# Mutating a nanobody against a Flavobacteriales carrier domain

The target is a carrier domain-containing protein from a Flavobacteriales bacterium.

Target sequence: MSLNEVTLRERVRAALAPRLAEMGLTQADVGDGMSLTQSGVLDSFALMELIGGLEQALGVELDFEAIEPERITTVKGLASAFAQALAA

Starting nanobody: EVQLVESGGGLVQAGGFLRLSCELRGSTISGKYIAWFRQAPGKEREFVAGMSSSATYAEFVKGRFTISRDNAKSTVYLQMSSLKPEDTAIYFCARVRVLFGRIFVLPDTYWGRGTQVTVSS

This is the structural model for those sequences.
Amino acid sequence: MSLNEVTLRERVRAALAPRLAEMGLTQADVGDGMSLTQSGVLDSFALMELIGGLEQALGVELDFEAIEPERITTVKGLASAFAQALAA
Amino acid sequence: EVQLVESGGGLVQAGGFLRLSCELRGSTISGKYIAWFRQAPGKEREFVAGMSSSATYAEFVKGRFTISRDNAKSTVYLQMSSLKPEDTAIYFCARVRVLFGRIFVLPDTYWGRGTQVTVSS
Repeated sequence: MSLNEVTLRERVRAALAPRLAEMGLTQADVGDGMSLTQSGVLDSFALMELIGGLEQALGVELDFEAIEPERITTVKGLASAFAQALAA
Repeated sequence: EVQLVESGGGLVQAGGFLRLSCELRGSTISGKYIAWFRQAPGKEREFVAGMSSSATYAEFVKGRFTISRDNAKSTVYLQMSSLKPEDTAIYFCARVRVLFGRIFVLPDTYWGRGTQVTVSS
């Protein structure tokens, strides 16, 4: 895992923190490969808002037509997608 | 600053033609989903057509409208034909996001000011 991806996982987890607190959950409750949507942590609108906030903070937009939707439903997948977008 | 500018609206008789343009300023349209919506008086905005790499149309369009894009000009077009009085509305373009086959109109969605289309019988 690259240094860039380690930092990006941290960014994704920081963005999740308010939602986890609302649910009475901690970062330990959320594995890097856990589906945020199937687990009920985020609905699809909340996921899109999370992605949009990260895009604005990082200055890059993900190409949803180029990415399998399941990839961006996890901390790991989001971090890798953003790492790829930033490298381009 | 990112801005959408609609043009090409006007008054036309039923059965007529119009071509609407939507120019994205301050950014490229490459890789972005741009959609046309319309709003008749007293009604909510409704989706008409949208496009990134492929086009999607509302059912009421039924082959009468064609959406296209020119990435070099950062412009999306809506070619309207067989116009009906029911098509009378203000037409808006917007950058929206599409994920899981759904259109998301987020609070920071870029909207144009709209262009009036009036179809007389």

The site combines a hydrophobic, helical patch (target Phe45, Leu47, Met48, Phe64, Pro69 and Ile72) with acidic residues (target Glu55, Glu61, Asp63 and Glu65). The binder's CDR3 loop covers the patch with Leu99, Phe100, Phe104 and Leu106, while its Arg95 and Arg97 form salt bridges with target Glu61 and Glu55, respectively. Numbering is sequential along each chain and follows no antibody scheme.

All structures and binding effects here are computed rather than measured, and may be mistaken. Each step mutates the best design so far, called the reference, and is compared with it.

Step 1. What do S53D, R97T and L99Y do to the starting design? Prediction: The effect is strongly negative, and the variant cannot be placed reliably on the target. In the reference, binder Arg97 pairs with target Glu55 and hydrogen-bonds to the Leu62 backbone, while binder Leu99 rests against target Met48, Phe64 and Ile72. Threonine is probably too short to replace arginine, and the new aspartate may repel target Glu65, but their effects cannot be separated.

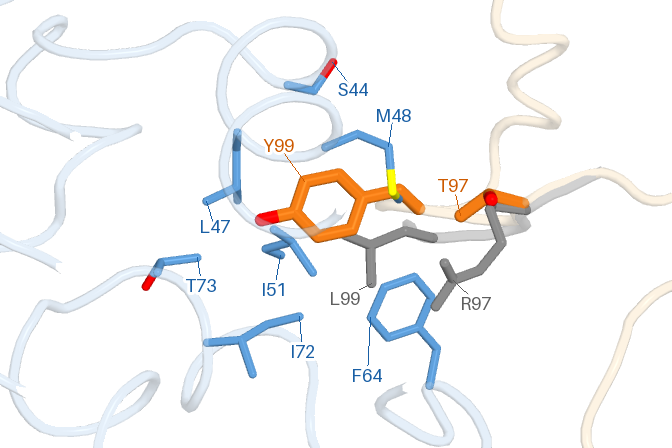
L99Y and R97T overlaid on the reference pose near target Met48, Phe64 and Ile72, with old side chains gray, new ones orange and target residues blue. These views use one predicted model apiece and draw its polar contacts as dashes; only those that persist from model to model count as bonds in the text.

Step 2. How does S52Q, in CDR2, fare alone? Prediction: Its effect is positive, and this variant becomes the reference. Binder Ser52 hydrogen-bonds to target Glu65; glutamine instead lies against Glu65 and bonds to Asp63, probably thanks to its longer reach. Binder Lys32 also gains a salt bridge with target Glu61, and binder Ser53 a backbone hydrogen bond with target Glu65, although binder Phe100 loses contact with target Thr73.

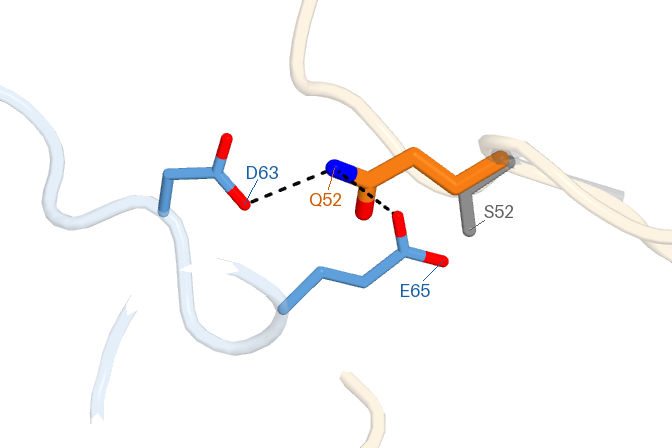
S52Q with target Asp63 and Glu65.

Step 3. What follows from K32Y, R97N and V98F? Prediction: A large negative effect, with no dependable pose. Binder Lys32 and Arg97 give up the charges that pair with target Glu61 and Glu55, a plausible cost on an acidic surface. Binder Val98 only grazes target Phe64, so its contacts say little about the added ring.

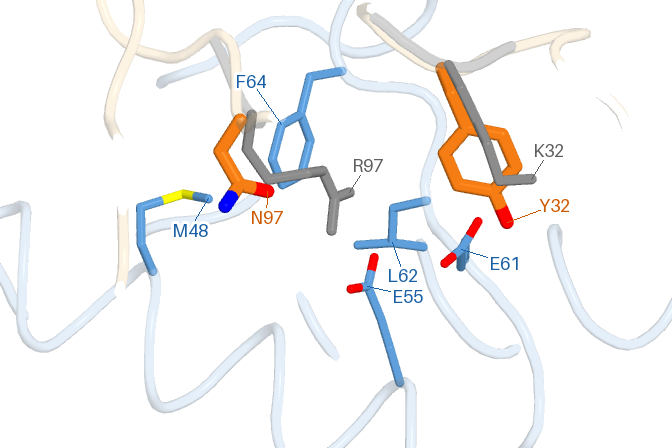
R97N and K32Y overlaid on the reference pose near target Glu55, Glu61 and Phe64.

Step 4. What happens with K32R, F104I and V105I? Prediction: The effect is strongly negative, and the binding arrangement is uncertain. Binder Phe104 spreads across target Ser44, Phe45 and Met48, which branched isoleucine may cover poorly. That is the likeliest cause, though not isolated, since binder position 32 keeps its charge and Val105 has no lasting target contact.

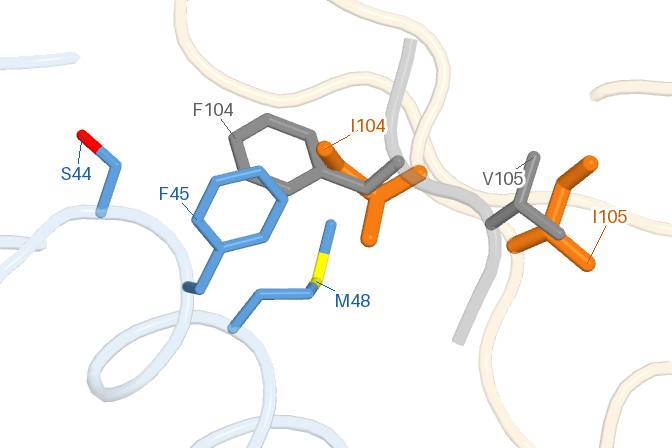
F104I and V105I with target Ser44, Phe45 and Met48.

Step 5. How do G31D, S54A and F104D compare with the reference? Prediction: They have a strongly negative effect and yield no trustworthy pose. Binder Gly31 and Ser54 only brush target Asp63 and Glu65, respectively. Aspartate at 31 may repel its acidic neighbor, while aspartate at 104 puts a charge where a ring met target Phe45 and Met48.

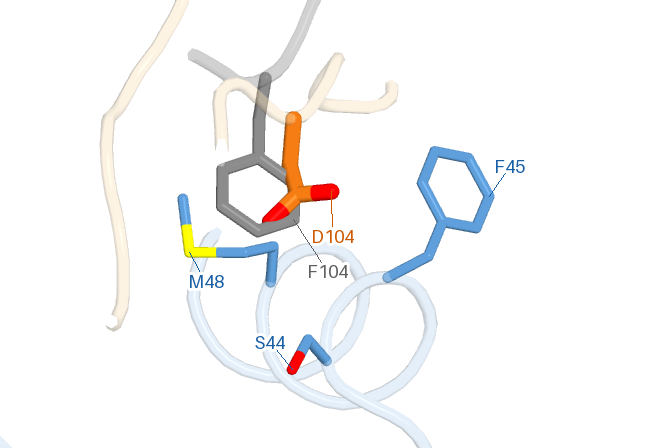
F104D with target Ser44, Phe45 and Met48.

Step 6. What is the effect of R95K, R102E and D108N? Prediction: It is positive, and all three are carried forward. Binder Lys95 keeps the salt bridge with target Glu61, binder Glu102 keeps the hydrogen bond to target Ser44, and position 108 still makes no steady contact. Target Glu61 gains binder Arg97 as a partner and loses Lys32, while binder Leu99 comes off target Met48 and Pro69. The new Arg97 pairing may explain the gain, but no single mutation can be credited.

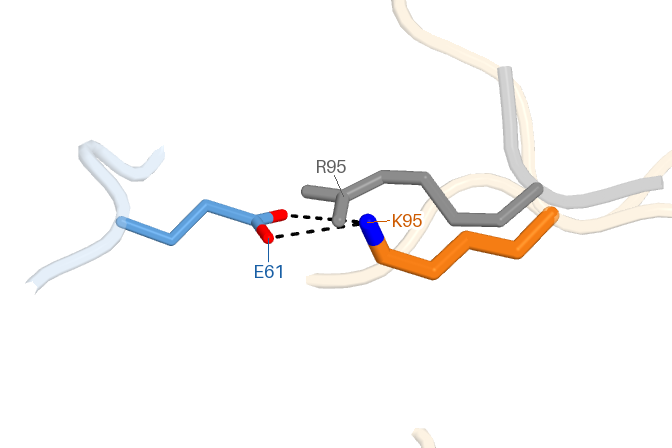
R95K with target Glu61.

Step 7. What does A55I do alone? Prediction: The effect is about neutral, so the reference stays. Neither side chain at this CDR2 position steadily touches the target. Neighboring binder Ser54 gains hydrogen bonds with target Glu65, without an evident benefit.

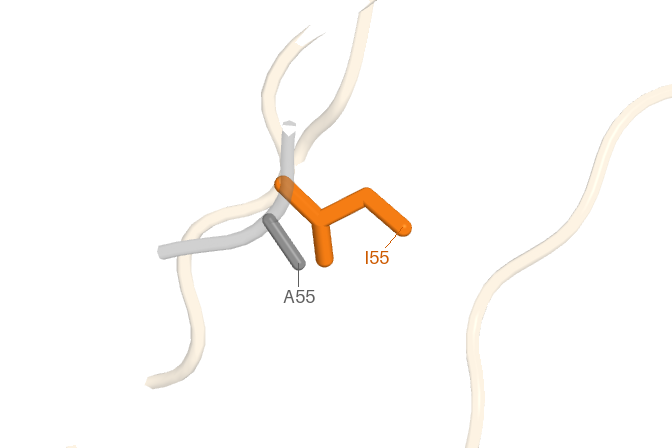
A55I, with no target residue close enough to draw.

Step 8. How do Q52N, V98L and L99V fare? Prediction: Their effect is strongly negative, leaving no reliable pose. Binder Gln52 reaches target Asp63, and binder Leu99 reaches target Leu47, Phe64 and Ile72. Both replacements keep the chemistry but shorten the side chain, which suggests that reach matters, though V98L could also contribute.

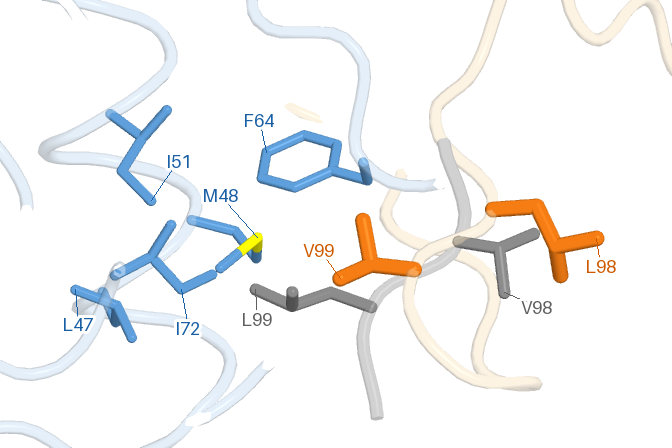
L99V and V98L with target Leu47, Phe64 and Ile72.

Step 9. What comes of S53N, K95P and L99H? Prediction: A strongly negative effect, with the binder's placement unresolved. Proline removes the charge that pairs with target Glu61 and may distort the base of CDR3. Histidine brings polarity to leucine's hydrophobic seat, and asparagine may disturb the hydrogen bonds between binder Ser53 and target Glu65.

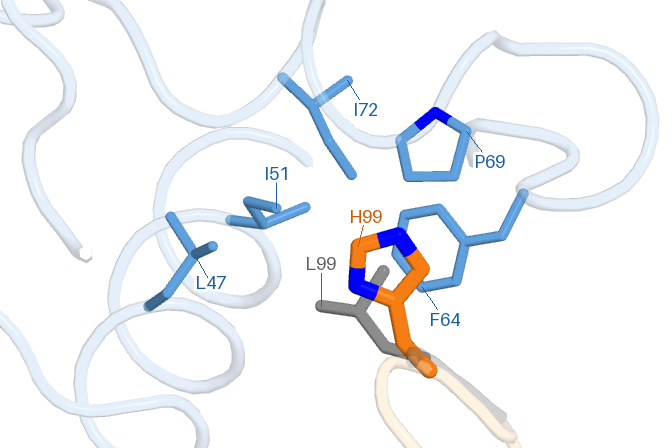
L99H overlaid on the reference pose near target Leu47, Phe64 and Ile72.

Step 10. What about Q52E, L99K and E102L? Prediction: The effect is heavily negative, and no convincing pose emerges. Glutamate places an acid beside target Asp63 and Glu65, and lysine places a charge among target Leu47, Phe64 and Ile72; both are probably unfavorable. A leucine side chain at binder position 102 also cannot hydrogen-bond to target Ser44.

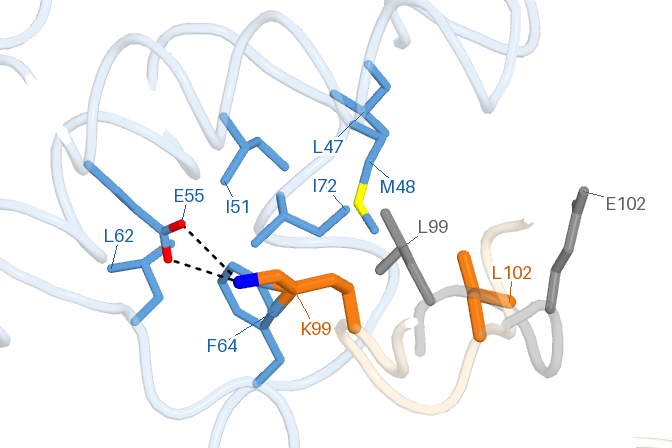
L99K and E102L with target Leu47, Met48, Phe64 and Ile72.

Step 11. How does the design respond to G31N, S53Y and R97K? Prediction: The effect is strongly negative, with no settled pose. Binder Arg97 engages target Glu55, Glu61 and the Leu62 backbone while lying against Met48 and Phe64. Lysine keeps the charge but lacks the flat guanidinium group that may allow all this at once. Tyrosine at binder position 53 may also upset the bonds to target Glu65.

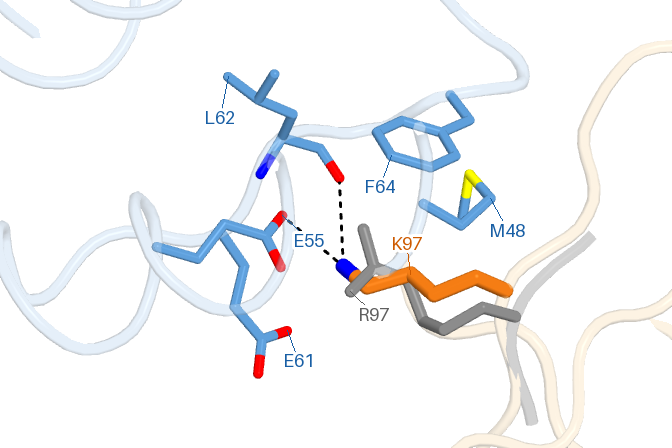
R97K with target Glu55, Glu61, Leu62 and Phe64.

Step 12. What results from S53R, R97D and F104L? Prediction: A large negative effect, and the complex cannot be modelled with confidence. Aspartate at binder position 97 would face target Glu55 and Glu61 with a like charge, while leucine offers target Phe45 and Met48 less surface than phenylalanine. Any attraction between the new arginine and target Glu65 appears insufficient to compensate.

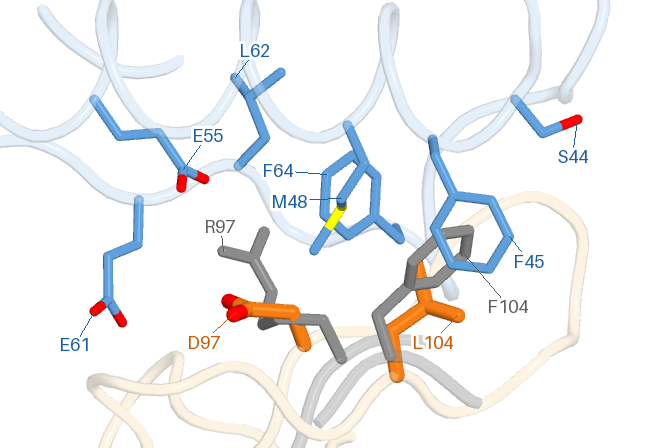
R97D and F104L with target Phe45, Met48, Glu55 and Glu61.

Step 13. What do S53H, R97W and L99W do together? Prediction: There is little net change, and the reference stays. In a shifted pose, binder Trp97 lies against target Gly52 and Phe64 and hydrogen-bonds to Glu55. Binder Trp99 covers more of the patch than leucine and bonds to the target Pro69 backbone, while binder His53 adds a bond to target Asp63. The salt bridges from binder positions 95 and 97 disappear, although Lys32 regains its own. Broader packing plausibly offsets the losses.

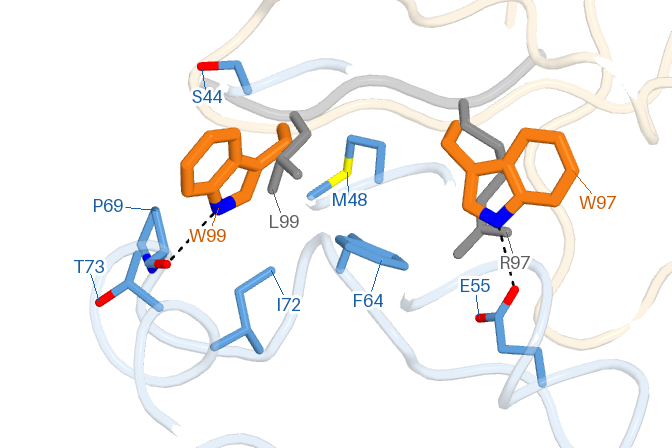
L99W and R97W with target Met48, Glu55, Phe64 and Pro69.

Step 14. How do R97K, V98E and L99F fare? Prediction: The effect is strongly negative. Binder Lys97 retains target Glu55 and Phe64 but loses arginine's contacts with Met48, Glu61 and Leu62. Binder Phe99 trades target Leu47 for Met48 and Pro69, and binder Glu98 adds an acid that only skims target Phe64. Binder Phe100 and Glu102 also lose target Leu47 and Ser44, respectively. The thinner network around position 97 is one likely contributor.

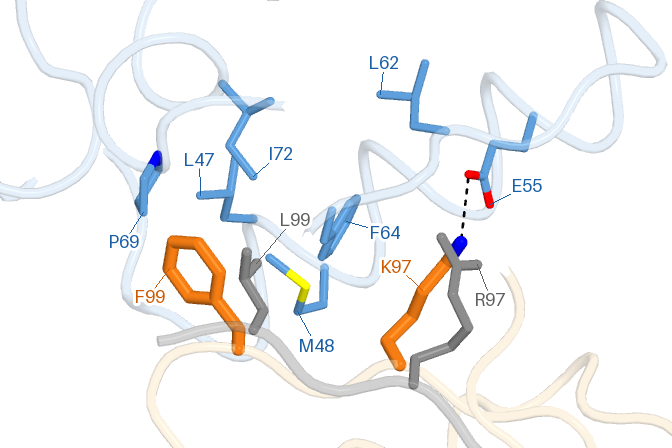
R97K and L99F with target Leu47, Glu55, Phe64 and Pro69.

Step 15. What happens with Y33F, A55I and T56I? Prediction: The effect is positive, and these mutations join the reference. None of the old residues steadily contacts the target, and of the new ones only binder Phe33 brushes target Glu65. Binder Leu99 regains target Met48, and binder Ser54 gains hydrogen bonds with target Glu65. A55I alone produces those bonds without benefit, so the contacts do not fully explain the gain; an indirect effect on loop shape is possible.

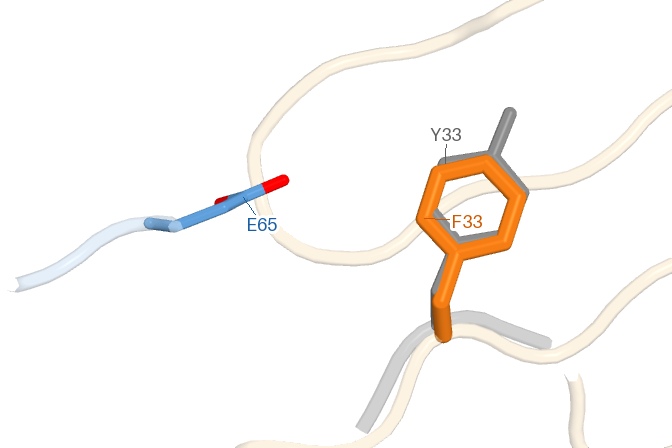
Y33F with target Glu65.

Step 16. What is the effect of S54W, R97K and L99S? Prediction: It is strongly negative, with no credible pose. Tryptophan removes the binder hydroxyl that bonds to target Glu65, and lysine may again thin arginine's network. Small, polar serine probably leaves target Leu47, Met48, Phe64 and Ile72 poorly covered.

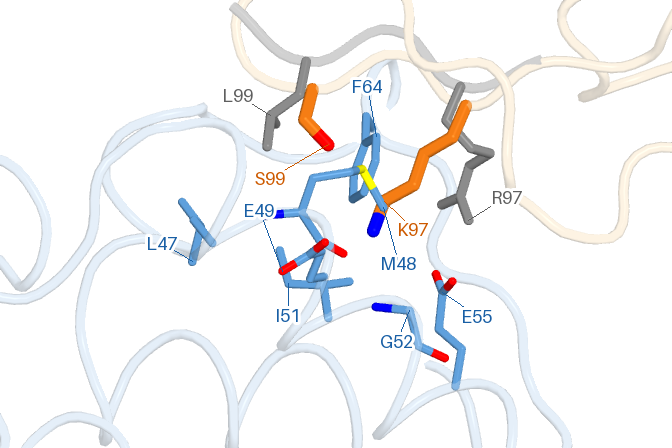
R97K and L99S overlaid on the reference pose near target Leu47, Met48, Glu55 and Phe64.

The best design comes from step 15 and carries Y33F, S52Q, A55I, T56I, R95K, R102E and D108N. Its predicted binding is far better than that of the start, with moderate confidence in the modelled interface.

Final nanobody: EVQLVESGGGLVQAGGFLRLSCELRGSTISGKFIAWFRQAPGKEREFVAGMQSSIIYAEFVKGRFTISRDNAKSTVYLQMSSLKPEDTAIYFCAKVRVLFGEIFVLPNTYWGRGTQVTVSS

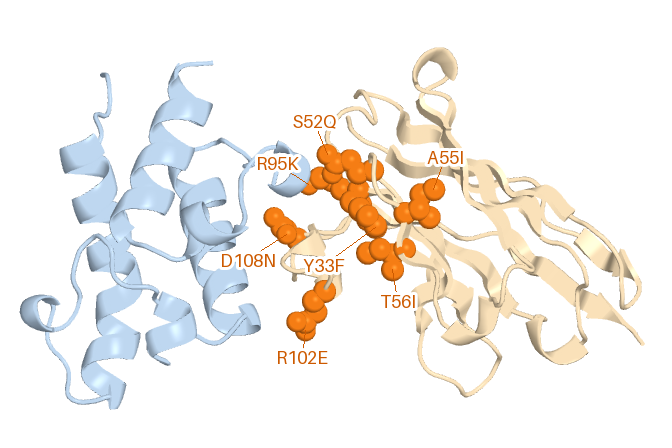
The final complex, with the target pale blue, the binder pale orange and side chains that differ from the start as orange spheres.

Against this target, the predictions favor a hydrophobic CDR3 surface flanked by partners for the acidic residues. Binder Leu99, Phe100, Phe104 and Leu106 cover the helical patch, with Glu102 hydrogen-bonding to target Ser44 alongside. Binder Lys95 supplies positive charge for target Glu61, and binder Arg97 combines charge, hydrogen bonding and packing. In CDR2, neutral polar side chains suit target Asp63 and Glu65: glutamine at 52, the only individually isolated gain, and serines at 53 and 54.

The predictions disfavor shorter residues or lysine at binder position 97, small or charged residues at 99, loss of the ring at 104, and new acids facing the target's acids. Variants with histidine, phenylalanine or tyrosine at 99 also fare poorly, yet tryptophans at both 97 and 99, together with His53, roughly match their reference, so bulk alone is not the obstacle. These cautions all come from combined mutations and are less certain for any one position.